Designing an antibody Fv against an ACB domain protein

The target is an ACB domain-containing protein from Oopsacas minuta, possibly just one domain of it. All structures and changes in binding described here come from computation, not experiment.

Target sequence: MATAGDLAANFQKAADFIRSLPPEGSIQPSQELKLKYYSHYKQATIGKCDMPRPGMLDFTGKAKWDAWNALGDMSKDVAMREYIKIMVASMSENEKTPASEALLKELSEFLKV

Starting design: VH: QVQLVQSGAEVKKPGSSVKVSCKASGGSIRNSLVSWVRQAPGQGLEWMGWIIPIKGATNYAQKFQGRVIITADESSNTAYMELNSLKSEDTAVYYCAKSKDPKYSLTLLDDWGILRIWGQGTMVTVSS VL: DIVLTQTPLSLPVSLGDQASISCRSSQSDEDGYDDLYLHWYLQKPGQSPKLLIYKDKWRKSGVPDRFSGSGSGTDFTLKISRVEAEDLGVYFCSQATGNYIFTFGAGTKLELK

This is the structural model for those sequences.
């Protein structure tokens, strides 16, 4: 059984990998998937959405807020685990590199999926 | 490949108006942000405003509020910028520039803040 | 409103030199949580500006790898490892807010000594 420290460490590995992806590289998350990564990252690091919804012309900010706010009372630990699950599922459907394959294997074993 | 072609150079008198066109080819302007940026001779870039046709939304820089009108005609795939009450300091090259279309969704639009494609520019000279 | 301060305003170089251009933003994030992205444009003599680097560090397709962007928060740098004649012109940094208010730096003119 993984410890709380292991969960946070593996969450950070997944988040770092996603943030390292080139915007126009071989791995191209959809806008919907980008919102899933964003919302679970915010829930995992901050918790329940604590900001007012952005104003009329901030279309991107509204989409981000809506995705984060929709997670409601999801705990930080659940958000971390969900982030890793989303990353593993999405990257398993994409073309792999040696680096991504090794990370996916490591995170999949952590998840026992 | 998307390209933006602007209308030709214009010479205007103070107090008059100019309307510059920006026709896109190789892709639609409907789902993108089309921005207008000007550059006075020997100077830097100054943002004027934008239109997002699919949203029916415009936003103007405070300096130009009340003098600039930005529109789009989706049937001709053309954006327009009209600047009224021209002054000599409005002498500049006027550029249209557009973002990339968002992929799959109209709700998360990071790409609208990146001006990926620029027109060739339209020189507008205001002199008596 | 965001203010972008570029230094230097004029950068005389010899071909083959390394060049470094700084852009400092008056604002590090939007609404206290999300970083603002910085973009770089190059305007060659007699031409329109063209996108060079987007989202702080990512080269637009076709941009040589001698160009690199770095930085975060308020301090950003564009580096050219070996200046070529085709690199001469004015470099502008830019940010856009969530409601897409665009701001440009004053420009840095890269020119021969």
């Amino acid at each position: 059984m993984a410890t709380a420290g292991d969960l946070a460490a593996n969450f950070q590995k997944a988040a770092d990998f996603i943030r390292s992806l080139p915007p126009e590289g071989s791995i191209q998350p959809s806008q919907e998937l980008k919102l899933k990564y964003y919302s679970h990252y915010k829930q995992a690091t901050i918790g329940k959405c604590d900001m007012p919804r952005p104003g009329m012309l901030d279309f991107t900010g509204k989409a981000k807020w809506d995705a984060w706010n929709a997670l409601g009372d999801m705990s930080k630990d659940v958000a971390m685990r969900e982030y890793i699950k989303i990353m593993v599922a999405s990257m398993s459907e994409n073309e792999k590199t040696p680096a991504s394959e090794a990370l996916l294997k490591e995170l999949s074993e952590f998840l026992k999926v | 490949q998307v390209q933006l072609v602007q209308s030709g150079a214009e010479v205007k008198k103070p107090g008059s108006s100019v309307k510059v066109s920006c026709k896109a080819s190789g892709g639609s302007i409907r789902n993108s942000l089309v921005s207008w940026v000007r550059q006075a001779p020997g100077q830097g870039l100054e943002w004027m405003g934008w239109i997002i046709p699919i949203k029916g939304a415009t936003n103007y820089a405070q300096k130009f509020q009340g003098r600039v009108i930005i529109t789009a005609d989706e049937s001709s795939n053309t954006a327009y910028m009209e600047l009224n009450s021209l002054k000599s300091e409005d002498t500049a090259v006027y550029y249209c520039a557009k973002s990339k279309d968002p992929k799959y969704s109209l709700t998360l639009l990071d790409d609208w803040g990146i001006l990926r494609i620029w027109g060739q520019g339209t020189m507008v000279t205001v002199s008596s | 409103d965001i203010v972008l301060t570029q230094t230097p305003l004029s950068l005389p170089v010899s071909l083959g030199d390394q060049a470094s251009i700084s852009c400092r933003s008056s604002q590090s994030d939007e609404d206290g949580y999300d970083d603002l992205y910085l973009h770089w444009y190059l305007q060659k003599p007699g031409q329109s500006p063209k996108l060079l680097i987007y989202k702080d560090k990512w080269r637009k397709s076709g941009v040589p790898d001698r160009f690199s962007g770095s930085g975060s928060g308020t301090d950003f740098t564009l580096k050219i490892s070996r200046v070529e004649a085709e690199d001469l012109g004015v470099y502008f940094c830019s940010q856009a807010t969530g409601n897409y208010i665009f701001t440009f730096g004053a420009g840095t003119k890269l020119e021969l000594k």

Binder residues are marked HC (heavy chain) or LC (light chain), and unmarked residues belong to the target. Numbering runs sequentially along each chain rather than following an antibody scheme.

In the starting model, CDR-H3 lies against the helical residues Ser30, Gln31, Thr60 and Lys64, while HC Lys100 and HC Arg116 form salt bridges with Glu24. HC Ile52, HC Lys55 and HC Trp112 gather around Phe59. CDR-L3 meets the loop carrying Leu57 and Asp58, and LC Trp58 covers Ser20 through Pro23.

1. The first variant makes three CDR-H3 edits, HC Ser105 to Asn, HC Leu109 to Glu and HC Arg116 to Ala, plus LC Asp31 to Asn in CDR-L1. The HC residues respectively touch Gln31, hydrogen-bond to Thr60 and pair with Glu24, while LC Asp31 has no steady partner. Predicted binding is essentially unchanged, so the start remains the running best. HC Glu109 keeps the Thr60 bond, which uses its backbone. The Gln31 contact and HC Arg116's salt bridge vanish, suggesting neither is essential here.

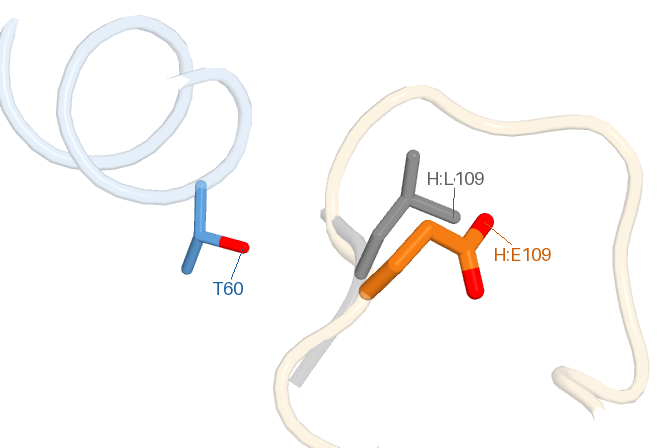
HC Leu109 to Glu beside Thr60, with the old side chain gray, the new one orange and target residues blue. Throughout, dashed lines are the polar contacts of just the one model drawn; a bond that most other predictions lack is treated as absent in the text.

2. HC Ile52 to Tyr in CDR-H2 alters a contact with Phe59, and HC Tyr104 to Phe in CDR-H3 alters one with Ser30. Predicted binding is greatly reduced, and both edits are dropped. No reliable pose emerges, so crowding of Phe59 by the larger ring is only a guess.

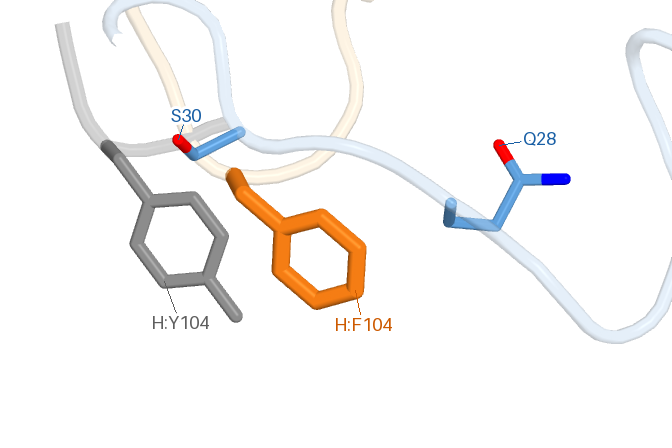
HC Tyr104 to Phe, with Gln28 and Ser30.

3. Within CDR-H3, HC Thr107 to Ala changes a residue grazing Leu35, Phe59, Thr60 and Ala63, and HC Asp111 to His changes one grazing Gln31. The variant is set aside with reduced predicted binding. Its placement is too uncertain for contacts to explain why.

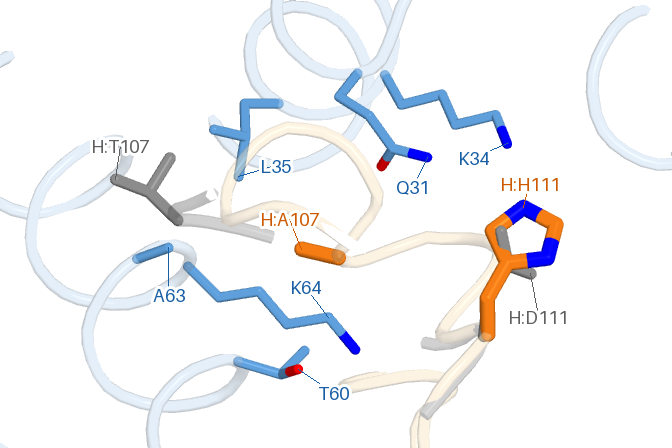
HC Thr107 to Ala and HC Asp111 to His, laid onto the earlier pose, with Gln31, Lys34, Leu35, Thr60 and Lys64.

4. HC Tyr104 to Gly removes the ring resting on Ser30, while LC Asn99 to Glu lengthens the CDR-L3 residue against Leu57 and Asp58. Predicted binding is improved, making this the running best. HC Gly104 has no steady contact, and LC Glu99 keeps both neighbors. HC Ala57 now reaches Phe59, and LC Tyr100 gains a hydrogen bond to the Thr60 backbone. The loops may settle more closely, though neither edit can be credited alone.

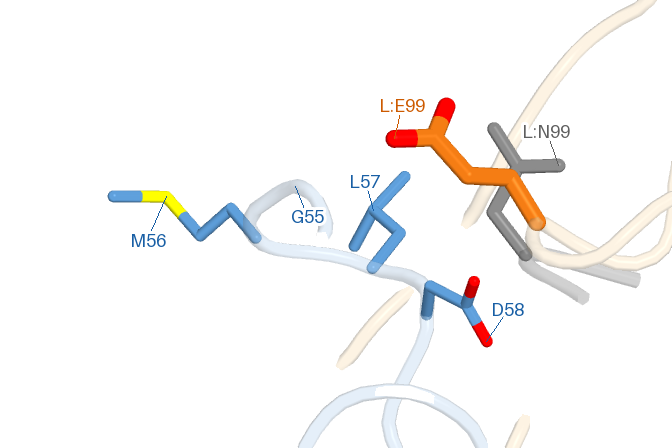
LC Asn99 to Glu, with Gly55, Met56, Leu57 and Asp58.

5. HC Leu108, which sits against Gln31 and Leu35, and LC Tyr33, which brushes Tyr38 and Lys42 from CDR-L1, are edited together: HC Leu108 to Phe and LC Tyr33 to Glu. Predicted binding is sharply reduced, and the running best stands. HC Phe108 loses Leu35, LC Glu33 forms no salt bridge with Lys42, and LC Tyr100 loses its new bond. A rigid ring may fit this helix less well than leucine.

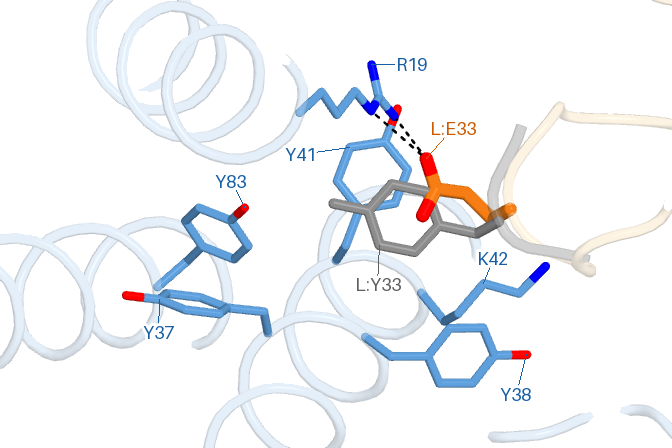
LC Tyr33 to Glu, with Arg19, Tyr38, Tyr41 and Lys42.

6. In CDR-L1, LC Gly32 to Tyr adds bulk where there is no steady contact, and LC Asp34 to Leu replaces the salt-bridge partner of Lys42. With predicted binding reduced, neither is kept. LC Tyr32 only skims Tyr38 and Lys42, and LC Leu34 skims Asp58 and Lys64. Such light contacts probably fail to repay the lost charge pair.

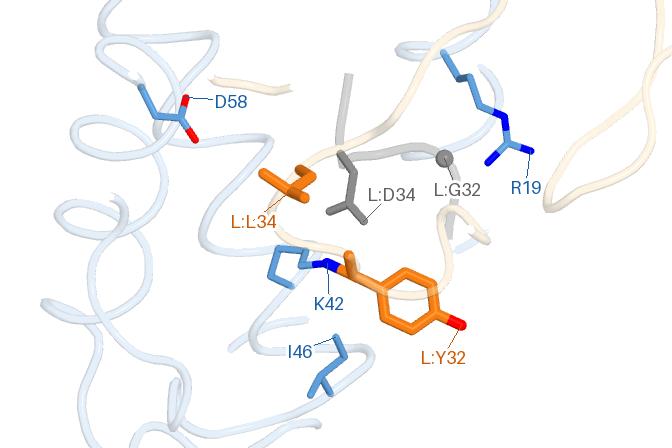
LC Asp34 to Leu and LC Gly32 to Tyr, with Arg19, Lys42, Ile46 and Asp58.

7. HC Asn59 to Arg changes a CDR-H2 contact with Leu57, and LC Tyr54 to Arg changes a framework contact with Pro23 and Glu24. Predicted binding is heavily reduced, and the pair is discarded. There is no trustworthy pose to inspect, but charged arginine may be a poor partner for nonpolar leucine and proline.

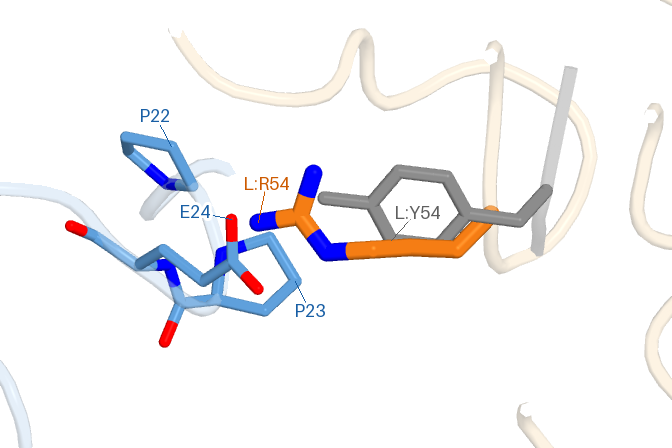
LC Tyr54 to Arg, with Pro22, Pro23 and Glu24.

8. This variant combines HC Ile52 to Leu, HC Pro102 to Ser, HC Thr107 to Pro and HC Leu109 to Phe. The first residue touches Phe59, the middle two have no steady partners, and the last bonds to Thr60 through its backbone. Predicted binding is improved, and all four enter the running best. HC Leu52 keeps Phe59, while HC Phe109 lies against Lys34, Tyr38 and Lys64. HC Leu106 gains Thr60 and HC Leu108 hydrogen-bonds to Lys64, although LC Asp34 loses its salt bridge. Lysine's hydrocarbon stem suits an aromatic neighbor, so the new ring plausibly helps, perhaps with HC Pro107 shaping the loop.

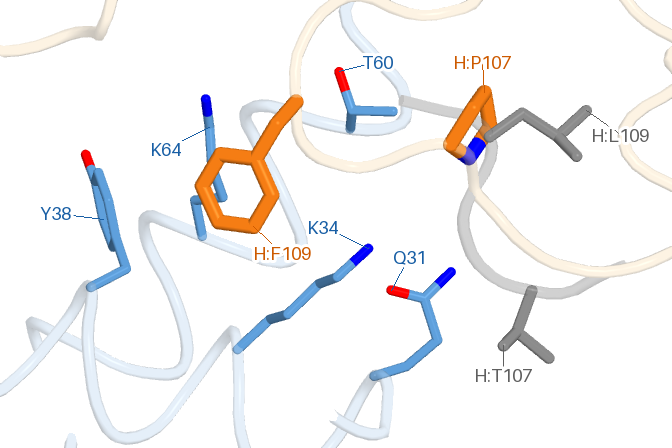
HC Leu109 to Phe and HC Thr107 to Pro, the old binder laid onto the new pose, with Gln31, Lys34, Tyr38, Thr60 and Lys64.

9. HC Ala57 to Glu replaces a small CDR-H2 neighbor of Phe59, and LC Gly98 to Ser alters a CDR-L3 residue grazing Leu57 and Asp58. The running best holds, as predicted binding is greatly reduced. LC Ser98 hydrogen-bonds to Asp58, but HC Glu57 leaves Phe59, and CDR-H3 loses contacts with Phe59, Thr60 and Lys64. Either added side chain may displace the target's loop.

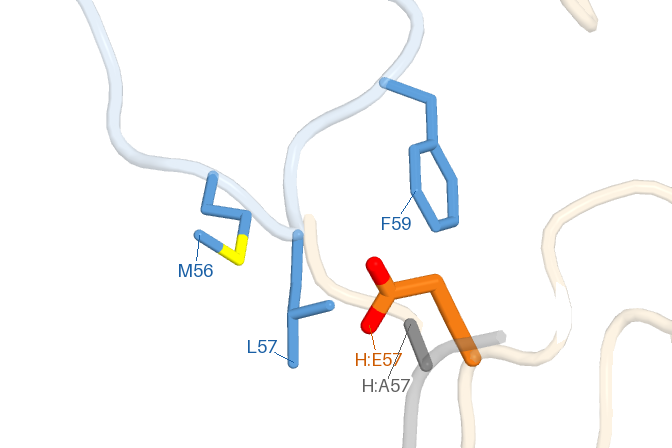
HC Ala57 to Glu, with Met56, Leu57 and Phe59.

10. The edits are HC Arg116 to Lys, LC Asp34 to Asn, LC Tyr54 to Asn and LC Tyr100 to Phe. The first two residues lightly touch Glu24 and Lys64 respectively, the third rests on Pro23, and the fourth hydrogen-bonds to Thr60. Predicted binding is strongly reduced, and none is retained. HC Lys116 gains a salt bridge with Glu24, but LC Phe100, lacking a hydroxyl, loses the Thr60 bonds. That loss is a plausible cause, though not an isolated one.

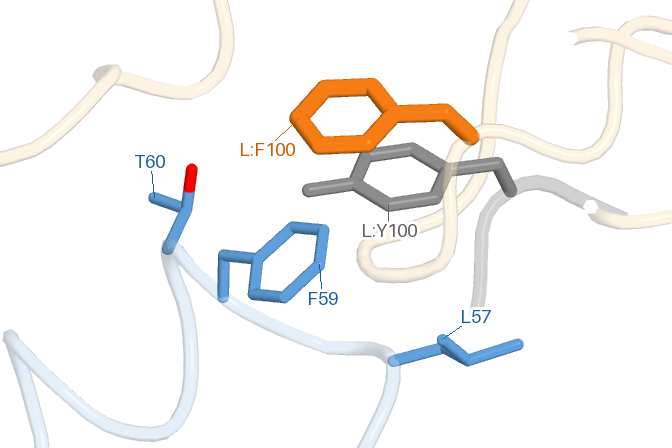
LC Tyr100 to Phe, with Leu57, Phe59 and Thr60.

11. HC Leu52 to Arg puts a charge where leucine meets Phe59, and LC Tyr33 to Pro replaces a ring brushing Tyr38. Predicted binding is much reduced, leaving the running best in place. LC Pro33 makes a backbone hydrogen bond to Tyr38, but HC Arg52 hardly reaches Phe59, and HC Lys55 and HC Trp112 lose it. Arginine probably disturbs this nonpolar cluster.

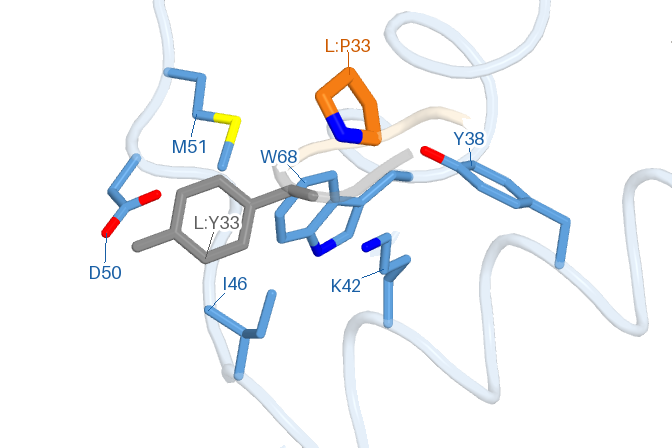
LC Tyr33 to Pro, with Tyr38, Lys42, Ile46, Asp50, Met51 and Trp68.

12. In CDR-L2, LC Lys55 to Leu changes a residue without a steady partner, and LC Lys57 to Arg changes one grazing Arg19. Predicted binding is about the same, so the edits are not adopted. LC Leu55 brushes Pro23, and LC Arg57 hydrogen-bonds to the Arg19 backbone. These contacts may be too exposed to add much.

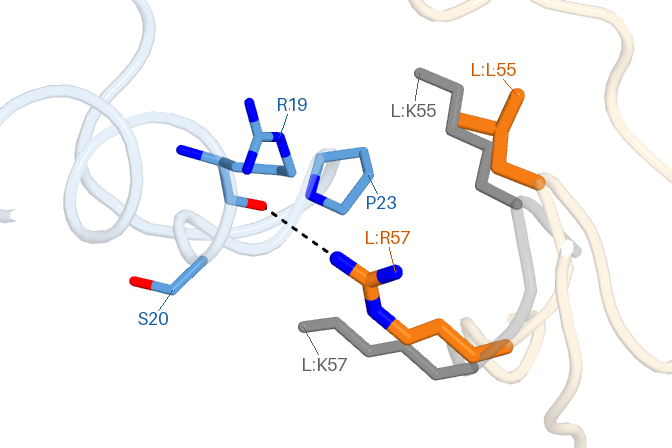
LC Lys57 to Arg and LC Lys55 to Leu, with Arg19, Ser20 and Pro23.

13. HC Arg116 to Lys, at the light contact with Glu24, now accompanies LC Gly98 to Asp, beside Leu57 and Asp58. Predicted binding is greatly reduced, and both are dropped. HC Lys116 finds no steady partner, while LC Asp98 sits close to the equally negative Asp58. Repulsion may contribute, but serine also appeared in a much weaker prediction, so size could matter too.

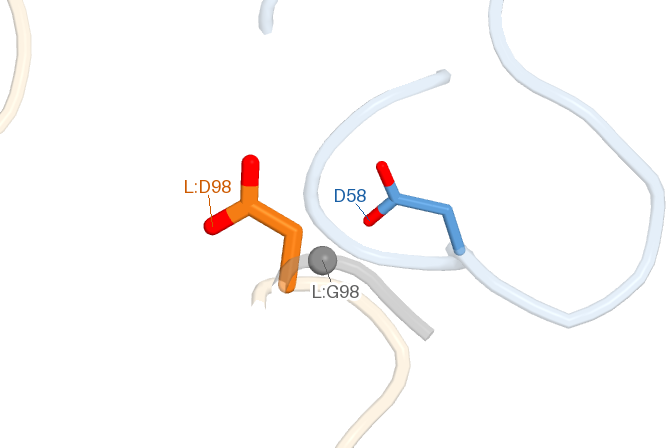
LC Gly98 to Asp, with Asp58.

14. HC Ala57 to Leu enlarges a contact with Phe59. LC Glu99 to Val replaces a residue that lies along Leu57 and Asp58 and now hydrogen-bonds to the Leu57 backbone. Reduced predicted binding rules this variant out. Both new residues keep their packing, but valine loses the hydrogen bond, and LC Tyr100 loses its bond to the Thr60 backbone. Polar anchoring seems useful here.

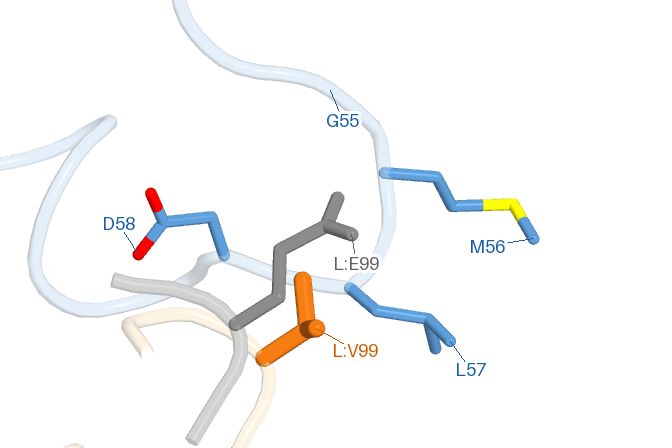
LC Glu99 to Val, with Gly55, Met56, Leu57 and Asp58.

15. HC Arg116 to Gly and LC Gly98 to Ser revisit the light contacts with Glu24 and with Leu57 and Asp58. They come with LC Gly32 to Ser and LC Asp56 to Thr, at positions lacking steady partners. Predicted binding is sharply reduced, and nothing carries forward. LC Ser98 again bonds to Asp58, while hydrogen bonds to Lys64 and the Thr60 backbone disappear. The recurring pattern suggests that LC Gly98 supplies needed room or flexibility.

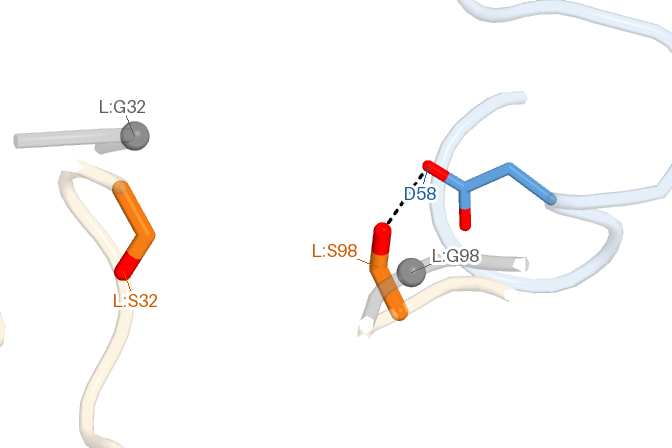
LC Gly98 to Ser and LC Gly32 to Ser, with Asp58.

16. HC Leu108 to Ile reshapes a residue touching Gln31, Leu35 and Thr60 and bonded to Lys64. LC Glu99 to Val returns at the Leu57 and Asp58 contact. Predicted binding is reduced, so the running best stays. HC Ile108 bonds to Gln31 instead and meets Leu35, Ala63 and Lys64. The bonds to the Leu57 and Thr60 backbones vanish again, casting suspicion on the valine.

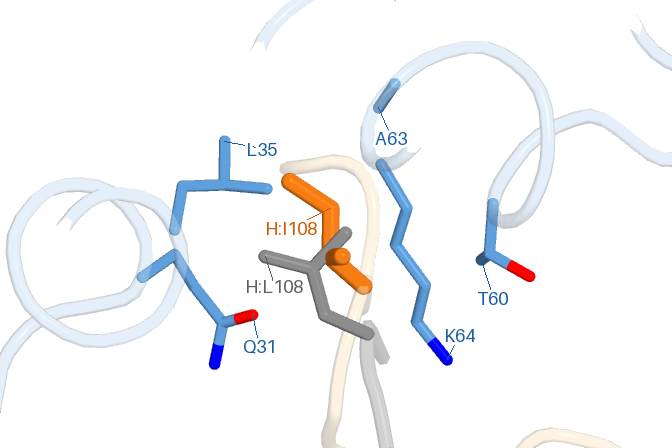
HC Leu108 to Ile, with Gln31, Leu35, Thr60, Ala63 and Lys64.

17. In CDR-H3, HC Ser99 to Thr changes a residue with no steady contact, and HC Trp112 to Gly removes a ring against Phe59. Predicted binding is improved, and this becomes the running best. Neither new residue has a steady target contact. However, the HC Ser105 backbone bonds to Gln31, HC Leu106 gains Ala63 and HC Phe109 gains Gln31, while a few other contacts lapse. Losing the bulky ring may let the loop reseat, though the threonine could contribute.

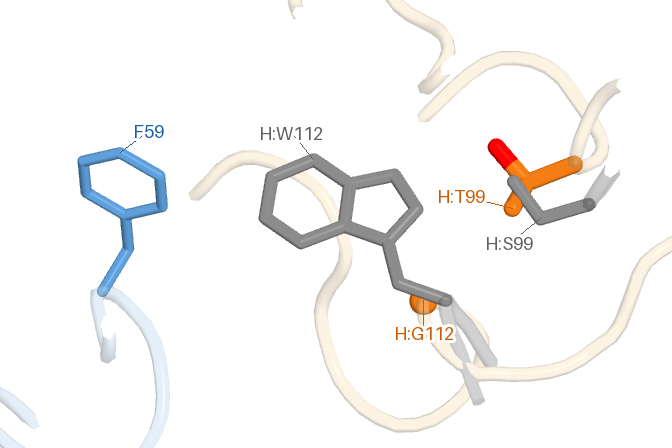
HC Trp112 to Gly and HC Ser99 to Thr, with Phe59.

The best design overall is variant 17, carrying the edits from variants 4, 8 and 17. Its predicted binding is greatly improved over the start, with moderate confidence in the modelled interface.

Final design: VH: QVQLVQSGAEVKKPGSSVKVSCKASGGSIRNSLVSWVRQAPGQGLEWMGWILPIKGATNYAQKFQGRVIITADESSNTAYMELNSLKSEDTAVYYCAKTKDSKGSLPLFDDGGILRIWGQGTMVTVSS VL: DIVLTQTPLSLPVSLGDQASISCRSSQSDEDGYDDLYLHWYLQKPGQSPKLLIYKDKWRKSGVPDRFSGSGSGTDFTLKISRVEAEDLGVYFCSQATGEYIFTFGAGTKLELK

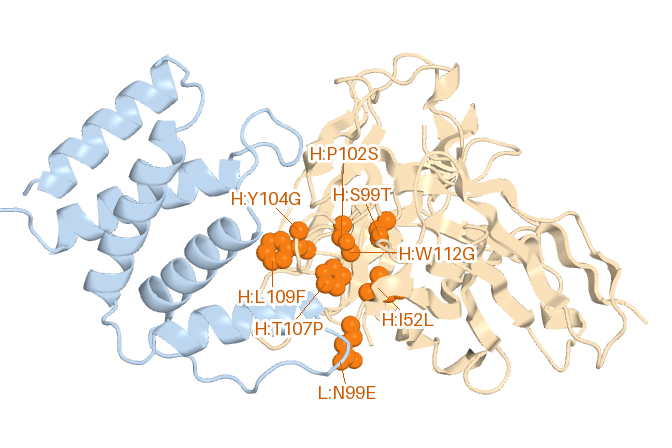
The final complex, with the target pale blue, the binder pale orange and side chains that differ from the start as orange spheres.

Because edits came in groups, preferences at single positions remain inferences. The predictions favor modest nonpolar side chains around Phe59, such as HC Leu52 and HC Pro107. Along the helices, they favor an aromatic HC Phe109 against Lys34, Leu35 and Thr60, with the CDR-H3 backbone bonding to Gln31 and glycine at HC 104 and HC 112.

The target's lysines pair with acids in the final model, HC Asp110 with Lys34 and Lys64, and LC Asp34 with Lys42. Aromatic rings cover the flanks, LC Tyr33 near Ile46, Met51 and Trp68, and LC Tyr54 and LC Trp58 at Pro23. In CDR-L3, the predictions favor LC Gly98, a polar LC Glu99 reaching the Leu57 backbone, and the LC Tyr100 hydroxyl at Thr60.

They argue against new charges beside Phe59, serine or aspartate at LC 98, valine at LC 99, and replacing the LC tyrosines at the interface. They also give little reward for an extra hydrogen bond or salt bridge when the surrounding contacts are lost.